# Side-chain requirements of an antibody Fv directed at Kocuria ClpS

The target is the ATP-dependent Clp protease adapter protein ClpS from Kocuria. Its site for the binder, an antibody Fv, combines helical surface with adjoining loops and presents both polar and nonpolar groups.

Target sequence: MSTSAAPAPVLAPGVLVSAAPAESPTVAREDQAATAMNVPWNVVVWDDPVNLMSYVVYVFRAHFGYSDAKARTLMLEVHHSGRSIVFTGSLEEAEAHVSSLHGYGLWATYEKAGEN

Starting Fv: VH: QVQLQESGPGLVAPSQSLSITCTVSGFSLTDMMVNWVRQPPGKGLEWLGMIDLWGDKAYNSALKSRLSISKDNSKSQVFLKMNSLHTDDTARYYCARTGGTSLLYWGQGTTLTVSS VL: DIVLTQSPASLSASVGETVTITCRASGNADNRLAWYQQKQGKSPQLLVYSASRLLDGVPSRFSGSGSGTQYSLKINSLQPEDFGSYYCQHTDGPRYTFGGGTKLEIK

Predicted complex (target, then binder):
């Protein structure tokens, strides 16, 4: 996946400079301060008067591969609470998910976990 | 294009039961939920209950013992039944389709008069 | 759970004036607050959702604002078609709650 030596010489030298931030194994043993600095990112879907509830369920199943039960729960959170945290992960993952959800026509943003 | 239309008996005696039908078009009852709201003459709006796309229901707690909501997806109809009518139940009864956390499409309403 | 208190209960204003209607929630409504207009003899119509987002097709002289427990609907440059009743609404799903309403009379 990230082995695309293709784009912009994803060559070991050039890519190493930009790819280094993606290396996560060494962080696993960091103290609490490092963990706090690496808090995950939430993908948030917001309520929208236009989209059908059944379509939102479909998107959550199709895009995230969620079970029907989980997709229904998340959709009901959007509908009843105005928003739902539908995914939590790295910044890169959150950015990609928000872009994809926009492609489905959903209103989505990302934010650091624990942010008000 | 989304339309909701209520129909009911107009005049009913106290202690009798009421059935009001909401006929919908422009969307499927498997795609969105429908709410019931009433308004006594010269007074404000009172939410009665809802039925969601899977048939799950919620009711106004003060009226729950007298209310029943059901639907027939194939006929595009939602039903409100109310038992043990009082003169205080005199009101205009609306069905409304949700849009996000709001009620986006409303029927024109049907007037129920409870009089002896 | 949340009770919505609208003020004023009634209000008179002239065409061209700016008016503000308030809705106070008994607890944090978290911007899940909507505003409806109801003209005499007609169904309510949604104006504002999510506290401040104007529904497409609603005149821009309407605006919603607020957060937490305090919300407002502002109508700039009143027009004759703006008189009627206004309701705020909250949901803490699946339950919906309406404010008591504000009757706007144009004089």
């Amino acid at each position: 996946m990230s082995t695309s030596a293709a784009p912009a010489p994803v060559l070991a030298p050039g890519v190493l400079v930009s790819a280094a931030p993606a290396e996560s194994p060494t962080v696993a043993r960091e103290d609490q301060a490092a963990t706090a600095m690496n808090v995950p990112w939430n993908v948030v879907v917001w309520d929208d008067p236009v989209n059908l509830m059944s379509y939102v369920v479909y998107v959550f199943r199709a895009h995230f591969g969620y079970s029907d039960a989980k997709a229904r729960t998340l959709m009901l959170e959007v509908h009843h609470s105005g928003r739902s945290i539908v995914f939590t992960g790295s910044l890169e993952e959150a950015e990609a998910h928000v872009s994809s959800l926009h492609g489905y026509g959903l209103w989505a943003t990302y934010e650091k976990a624990g942010e008000n | 294009q989304v339309q909701l239309q209520e129909s009911g008996p107009g005049l009913v005696a106290p202690s009798q039961s009421l059935s009001i039908t909401c006929t919908v078009s422009g969307f499927s009852l498997t795609d969105m939920m429908v709410n019931w709201v009433r308004q006594p003459p010269g007074k404000g709006l009172e939410w009665l209950g809802m039925i969601d796309l899977w048939g799950d229901k919620a009711y106004n707690s003060a009226l729950k013992s007298r209310l029943s909501i059901s639907k027939d997806n194939s006929k595009s109809q939602v039903f409100l039944k109310m038992n043990s009518l009082h003169t205080d139940d005199t009101a205009r009864y609306y069905c409304a389709r949700t849009g996000g956390t709001s009620l986006l499409y409303w029927g024109q309403g049907t007037t129920l008069t409870v009089s002896s | 759970d949340i009770v919505l208190t609208q003020s004023p209960a009634s209000l008179s204003a002239s065409v061209g004036e700016t008016v503000t209607i308030t809705c106070r929630a008994s607890g944090n409504a978290d911007n899940r607050l909507a505003w409806y207009q109801q003209k005499q003899g007609k169904s309510p119509q949604l104006l504002v959702y999510s506290a401040s987002r104007l529904l497409d097709g609603v005149p821009s002289r309407f605006s919603g604002s607020g957060s937490g427990t305090q919300y407002s609907l502002k109508i700039n440059s009143l027009q004759p078609e703006d008189f009627g009743s206004y309701y705020c609404q909250h949901t803490d799903g699946p339950r919906y709650t309406f404010g008591g309403g504000t009757k706007l009379e144009i004089k």

Binder residues carry the prefix HC (heavy chain) or LC (light chain), and unprefixed residues belong to the target. Numbering is sequential along each chain and follows no antibody scheme. In the starting complex, CDR-H1 lies against L52, M53 and S54 and reaches H79, while CDR-H2 covers helical surface that includes M53, R72, M75 and L76. CDR-H3 meets D47, P49 and H79, and the LC contacts D47, P49, S81, G82 and W107.

All structures and binding effects described here come from computation rather than measurement. Each mutant is made from, and compared with, the best design so far, called the reference.

## 1. LC Y49→L

The swap LC Y49→L registers as about neutral for predicted affinity. The framework tyrosine rests against P49, which the smaller leucine only grazes. Elsewhere, hydrogen bonds from LC R32 to the S81 backbone and from LC S50 to D47 disappear, as does the contact of LC R53 with W107, while HC W54 gains V57. The lost contacts appear to be either minor or compensated, and the reference stands.

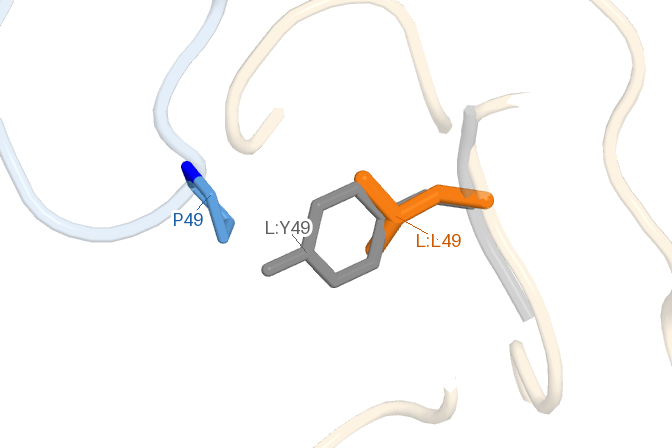
LC Y49→L beside target P49, with the old side chain in gray, the new one in orange and the target in blue. Throughout, dashed lines are the polar contacts of just the one model drawn; only those that persist from model to model count as bonds in the text.

## 2. HC G99→D

If HC G99→D is introduced, binding is predicted to be severely impaired. This CDR-H3 glycine lies at the very edge of contact with D48 and P49. The mutant cannot be placed reliably on the target, so its contacts are unknown. Plausibly, aspartate crowds the loop and brings negative charge too near the acidic D47 and D48. The swap is discarded.

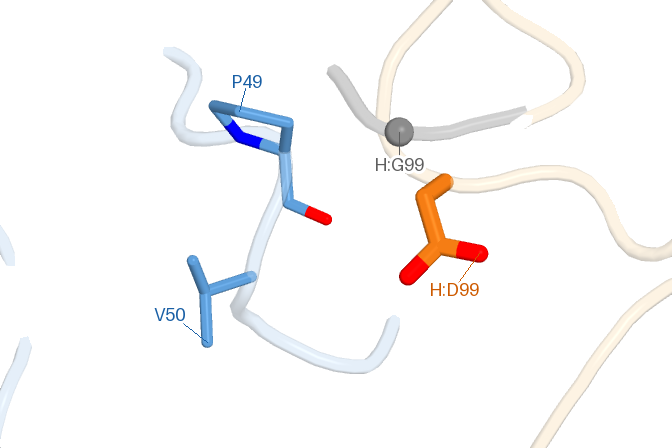
HC G99→D with target P49 and V50.

## 3. HC G100→K

HC G100→K leaves the modelled hold on the target looser than that of the reference. Lysine keeps the glycine's backbone hydrogen bond to H79 and adds packing against D47 and D48, but LC R32 loses its bond to the S81 backbone. A positive charge beside these aspartates looks attractive, yet no salt bridge appears. Glycine stays, its small size or backbone freedom perhaps being worth more than the added contact.

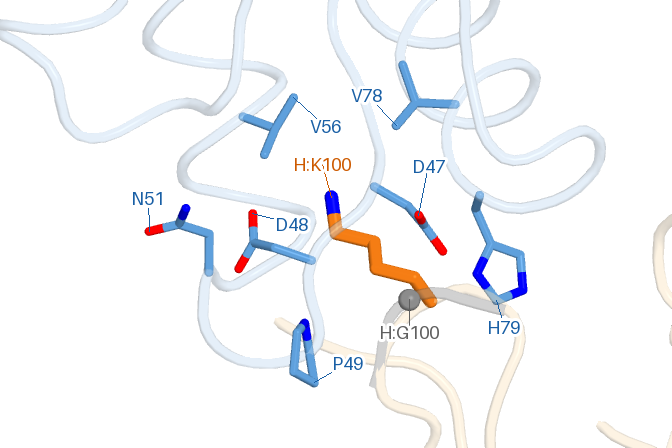
HC G100→K among target residues including D47, D48, P49 and H79.

## 4. HC T101→S

With HC T101→S, computed affinity improves over the reference. Serine preserves the backbone and side-chain hydrogen bonds to D47 while giving up threonine's packing against D47 and H79. HC G100 gains a backbone-to-backbone bond with D48 and HC W54 reaches V57, although the bonds from LC R32 to S81 and LC S50 to D47 are lost. Removing the methyl group may let CDR-H3 settle closer to the target loop. This mutant becomes the reference.

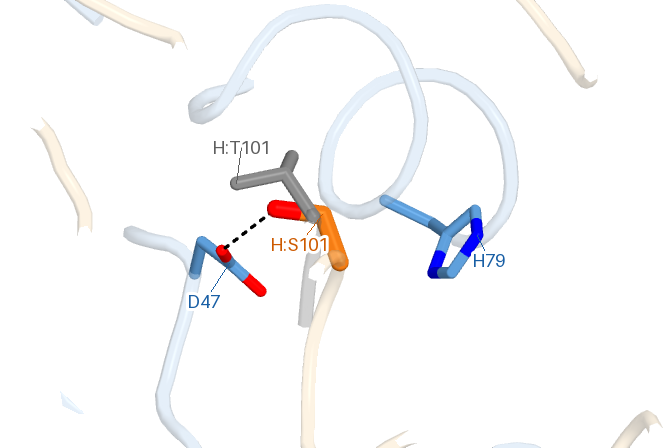
HC T101→S with target D47 and H79, the old binder superimposed on the new pose.

## 5. HC S101→Y and LC N31→G

The pair HC S101→Y and LC N31→G registers a large fall in predicted affinity. Tyrosine keeps the backbone bond to D47 and lies against D47 and G82, but serine's side-chain hydrogen bond is gone. LC position 31 has no stable target contact in either form. A bulky ring replacing a short hydrogen-bond donor is a likely cause, though an indirect effect of glycine on CDR-L1 cannot be excluded. Neither swap is kept.

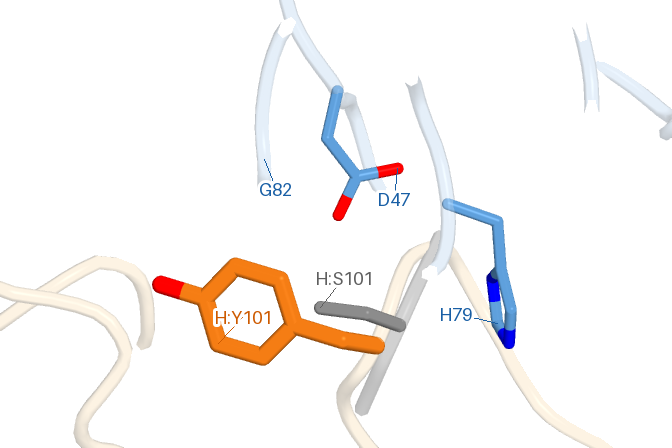
HC S101→Y with target D47, H79 and G82.

## 6. LC S52→A

If LC S52→A is introduced, essentially no change in binding is expected. Neither serine nor alanine at this CDR-L2 position engages the target consistently, so the hydroxyl appears dispensable. The reference retains serine.

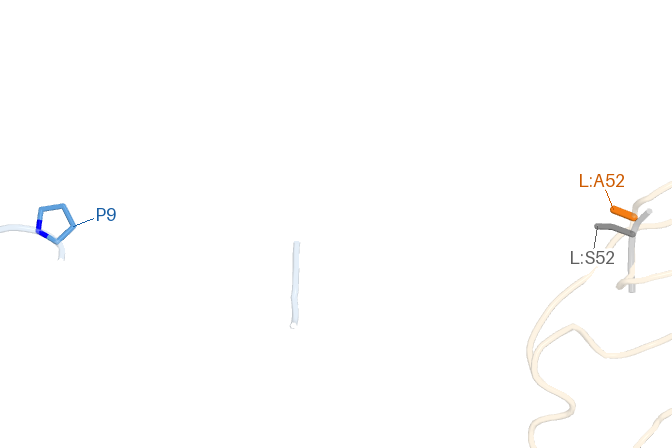
LC S52→A with target P9.

## 7. HC T30→N

HC T30→N leaves the predicted hold much as it is in the reference. Threonine and asparagine alike only brush S54, and exchanging one small polar group for another at this margin of CDR-H1 creates no new interaction. The swap is not carried forward.

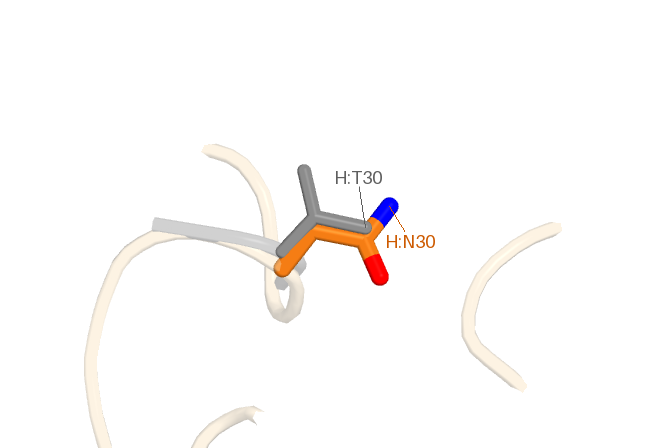
HC T30→N, with no target residue near enough to be drawn.

## 8. HC L53→G and LC A51→Y

With HC L53→G and LC A51→Y, computed affinity is greatly diminished. In the reference, HC L53 sits against M53 and S54, whereas LC A51 makes no lasting target contact. The mutant yields no dependable bound arrangement. Glycine would remove nonpolar packing and tyrosine could crowd CDR-L2, but these possibilities cannot be separated, and both swaps are dropped.

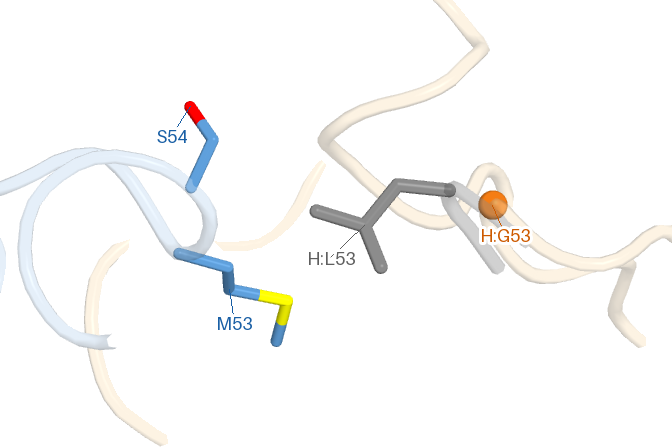
HC L53→G with target M53 and S54, the mutant superimposed on the earlier design's pose.

## 9. HC W54→F and HC G99→A

The combination of HC W54→F and HC G99→A registers a fall in predicted affinity. Phenylalanine keeps tryptophan's contacts with R72, M75 and L76 but no longer reaches V57. Alanine presses against P49, where glycine only skims D48 and P49. The cost could arise from the smaller ring, from a methyl group that disturbs CDR-H3, or from both. The reference is unchanged.

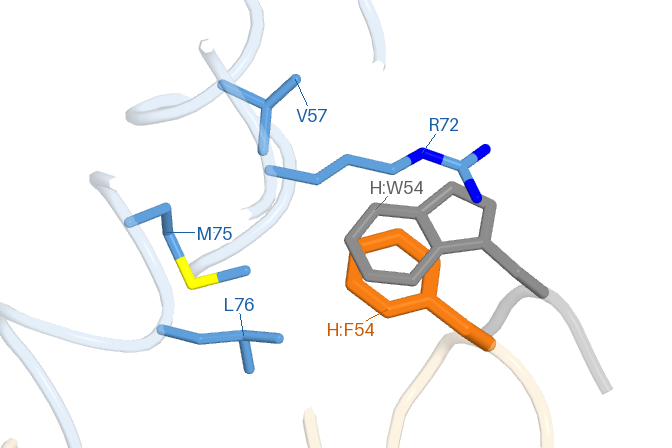
HC W54→F with target V57, R72, M75 and L76.

## 10. HC T30→L

If HC T30→L is introduced, predicted binding stays about the same. Leucine, like threonine, makes only glancing contact with S54. A nonpolar side chain thus does no more here than the polar asparagine, probably because little target surface is within reach. Threonine remains.

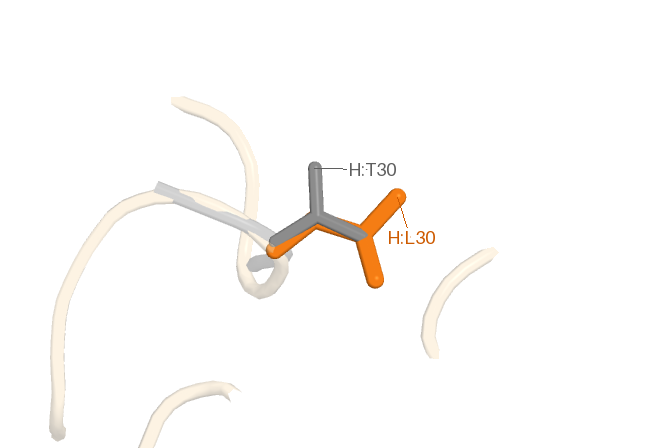
HC T30→L, with no target residue close enough to appear.

## 11. HC L53→R

HC L53→R leaves the modelled hold far looser than that of the reference. Leucine fits against M53 and S54, whereas the arginine mutant has no trustworthy placement from which to read contacts. A long, charged side chain is presumably hard to accommodate beside the target methionine. This single swap is rejected, and it supports the suspicion that losing leucine contributes to the result of mutant 8.

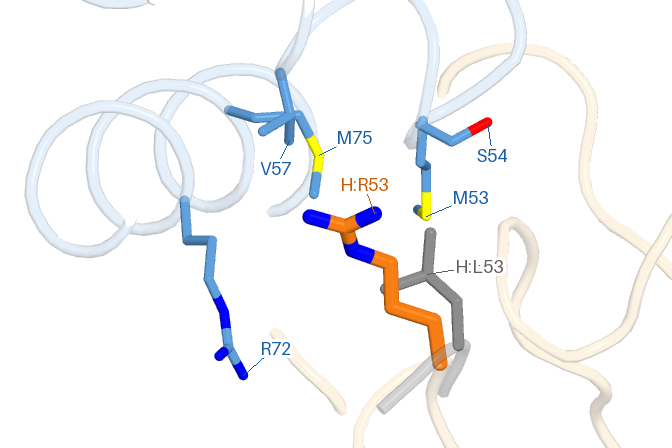
HC L53→R with target M53, S54, V57, R72 and M75, the mutant superimposed on the earlier design's pose.

## 12. HC M32→E and HC W54→F

With HC M32→E and HC W54→F, computed affinity rises above that of the reference. Glutamate maintains methionine's packing against L52 and M53 and adds a hydrogen bond to the M53 backbone. Its methylene groups can supply nonpolar contact while its carboxylate accepts a bond from the backbone amide. Phenylalanine again keeps R72, M75 and L76 and gives up V57.

The new bond is a reasonable explanation for the gain, particularly as HC W54→F also occurs in the less favorable mutant 9, but neither swap is tested alone. Both enter the new reference.

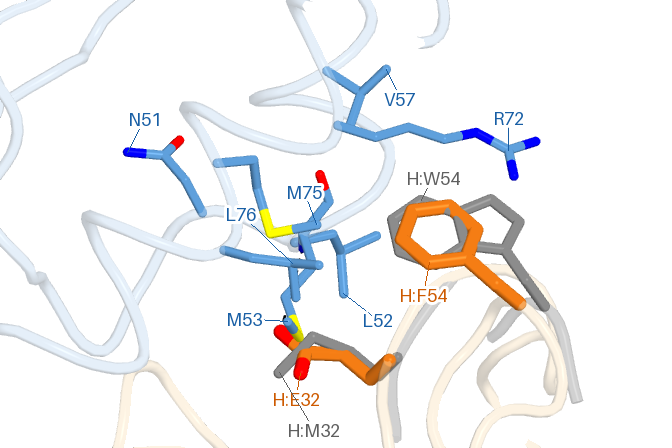
HC M32→E and HC W54→F with target residues including L52, M53, R72, M75 and L76.

## 13. HC M33→E

The swap HC M33→E registers a rise in predicted affinity. Methionine lies against M53 and H79; glutamate leaves M53 but stays against H79 and forms a hydrogen bond to it. The histidine ring can donate such a bond, so a carboxylate probably suits it better than a thioether does. The gain comes despite the loss of a backbone bond from LC G93 to H80, and this mutant becomes the reference.

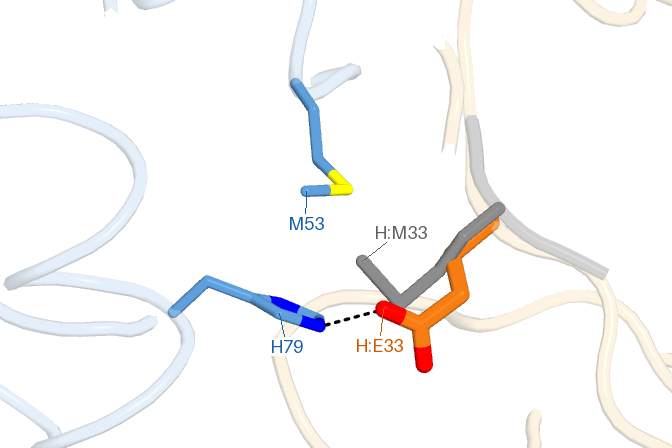
HC M33→E with target M53 and H79.

## 14. HC G99→A and HC S101→D

If HC G99→A and HC S101→D are introduced, binding is expected to be impaired. Alanine again meets P49, while aspartate loses serine's hydrogen bonds to D47 and scarcely reaches it. HC T98 loses its packing against H79, HC G100 its bond to H79, and LC R32 its bond to the H80 backbone. A new salt bridge from LC R32 to D47 and contact between HC E33 and M53 apparently do not compensate.

Repulsion between HC D101 and target D47 is plausible, but the alanine, shared with mutant 9, may also contribute. Neither swap is retained.

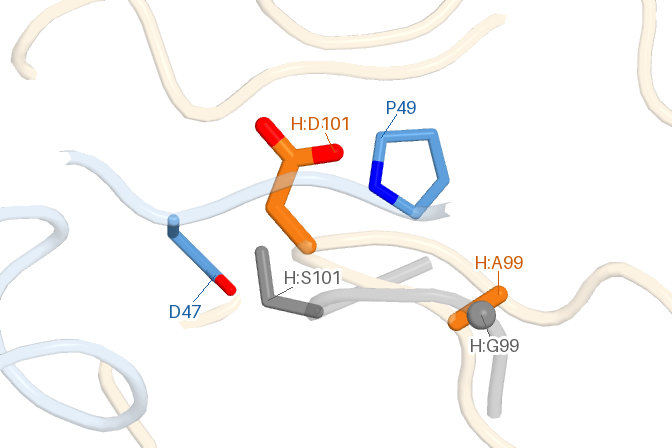
HC G99→A and HC S101→D with target D47 and P49, the old binder superimposed on the new pose.

## 15. HC D31→M

HC D31→M leaves the computed hold looser than that of the reference. Backbone-to-backbone bonds with M53 and S54 survive, as does contact with L52, but the side-chain hydrogen bond and packing at S54 are lost. LC R32 gains contact with H80. Methionine is a poor partner for a serine hydroxyl, which probably explains the decline, and aspartate stays.

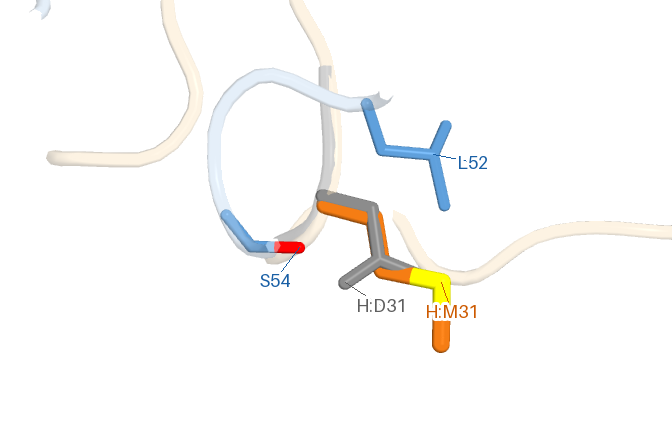
HC D31→M with target L52 and S54, the old binder superimposed on the new pose.

## 16. LC Y49→W

With LC Y49→W, predicted affinity is retained at about the reference level. Tryptophan extends the tyrosine's contact with P49 to D48 and W107. The contacts do not explain why this broader coverage brings no benefit, although the result with leucine likewise suggests a tolerant position. The reference keeps tyrosine.

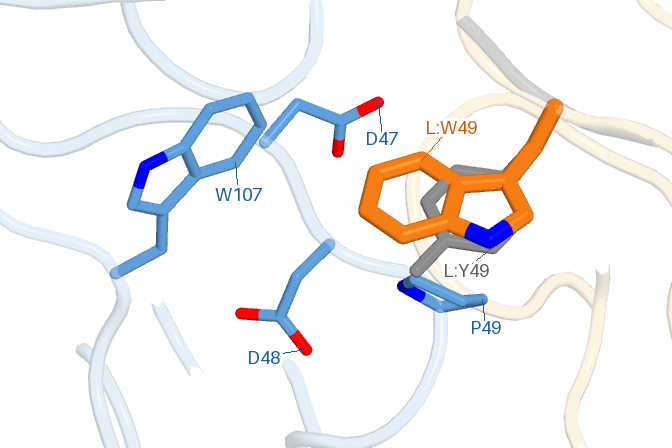
LC Y49→W with target D47, D48, P49 and W107, the old binder superimposed on the new pose.

## 17. HC T30→Q

The swap HC T30→Q registers no clear shift in modelled affinity. Glutamine remains at the fringe of S54, just as threonine does. The backbone bond from LC G93 to H80 reappears without evident benefit, suggesting that it is a marginal interaction. The swap is not adopted.

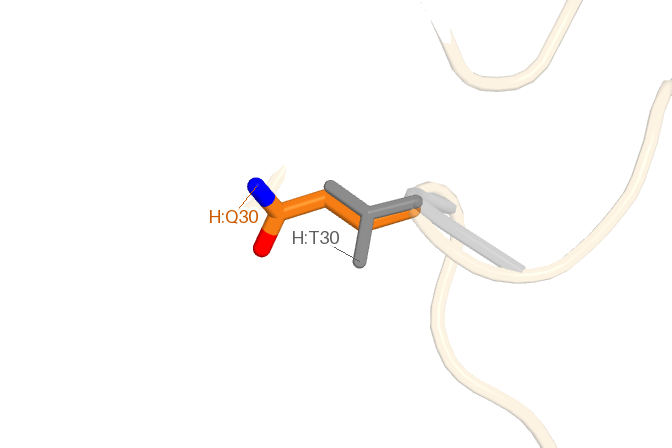
HC T30→Q, with no target residue within drawing distance.

## 18. HC L104→M

If HC L104→M is introduced, binding is predicted to be largely unchanged. In the current reference this CDR-H3 leucine hardly reaches P49, whereas the more flexible methionine settles against it. As at LC position 49, closer contact around this proline brings no clear advantage, and the reference stands.

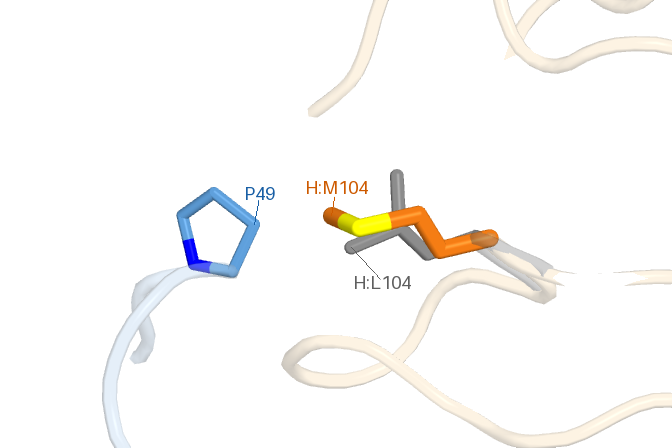
HC L104→M with target P49.

## The resulting design and the preferences of the site

The best design overall is mutant 13, which carries HC M32→E, HC M33→E, HC W54→F and HC T101→S with an unaltered LC. It is predicted to bind far better than the starting Fv, and its interface is modelled with confidence.

Final Fv: VH: QVQLQESGPGLVAPSQSLSITCTVSGFSLTDEEVNWVRQPPGKGLEWLGMIDLFGDKAYNSALKSRLSISKDNSKSQVFLKMNSLHTDDTARYYCARTGGSSLLYWGQGTTLTVSS VL: DIVLTQSPASLSASVGETVTITCRASGNADNRLAWYQQKQGKSPQLLVYSASRLLDGVPSRFSGSGSGTQYSLKINSLQPEDFGSYYCQHTDGPRYTFGGGTKLEIK

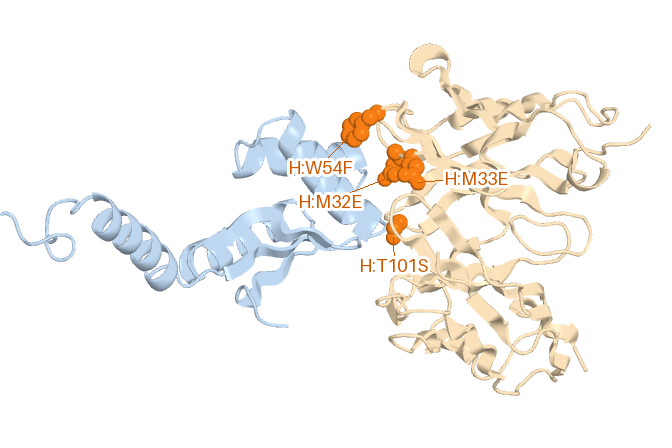
The whole final complex, with the target in pale blue, the binder in pale orange and the side chains that differ from the start as orange spheres.

The predictions favor a CDR-H1 whose acidic side chains each have a defined hydrogen-bond partner: HC D31 with S54, HC E32 with the M53 backbone, and HC E33 with H79. Single swaps support the carboxylate over methionine at HC positions 31 and 33, while the evidence for HC E32 comes from a pair. In CDR-H2 they favor nonpolar packing, with HC L53 against M53 and S54 and an aromatic ring at HC position 54 against R72, M75 and L76. Whether phenylalanine itself surpasses tryptophan there is unresolved.

In CDR-H3, where HC T98 rests against H79, the predictions favor small residues at the positions that follow. These are glycine at HC position 99, glycine at HC position 100 with its backbone bonded to D48 and H79, and serine at HC position 101 bonded to D47. The LC completes the interface through LC R32 along H79 to G82, LC Y49 at P49, LC R53 at W107 and an apparently marginal backbone bond between LC G93 and H80.

The swaps tried at HC positions 30 and 104 and LC positions 49 and 52 make little difference to predicted binding, and added contact alone is a poor guide to improvement. The computed outcomes argue most strongly against aspartate at HC position 99 and arginine at HC position 53, and also against lysine at HC position 100. On the less certain evidence of paired swaps, they also favor avoiding glycine at HC position 53, alanine at HC position 99, and a bulky or acidic side chain facing D47 from HC position 101.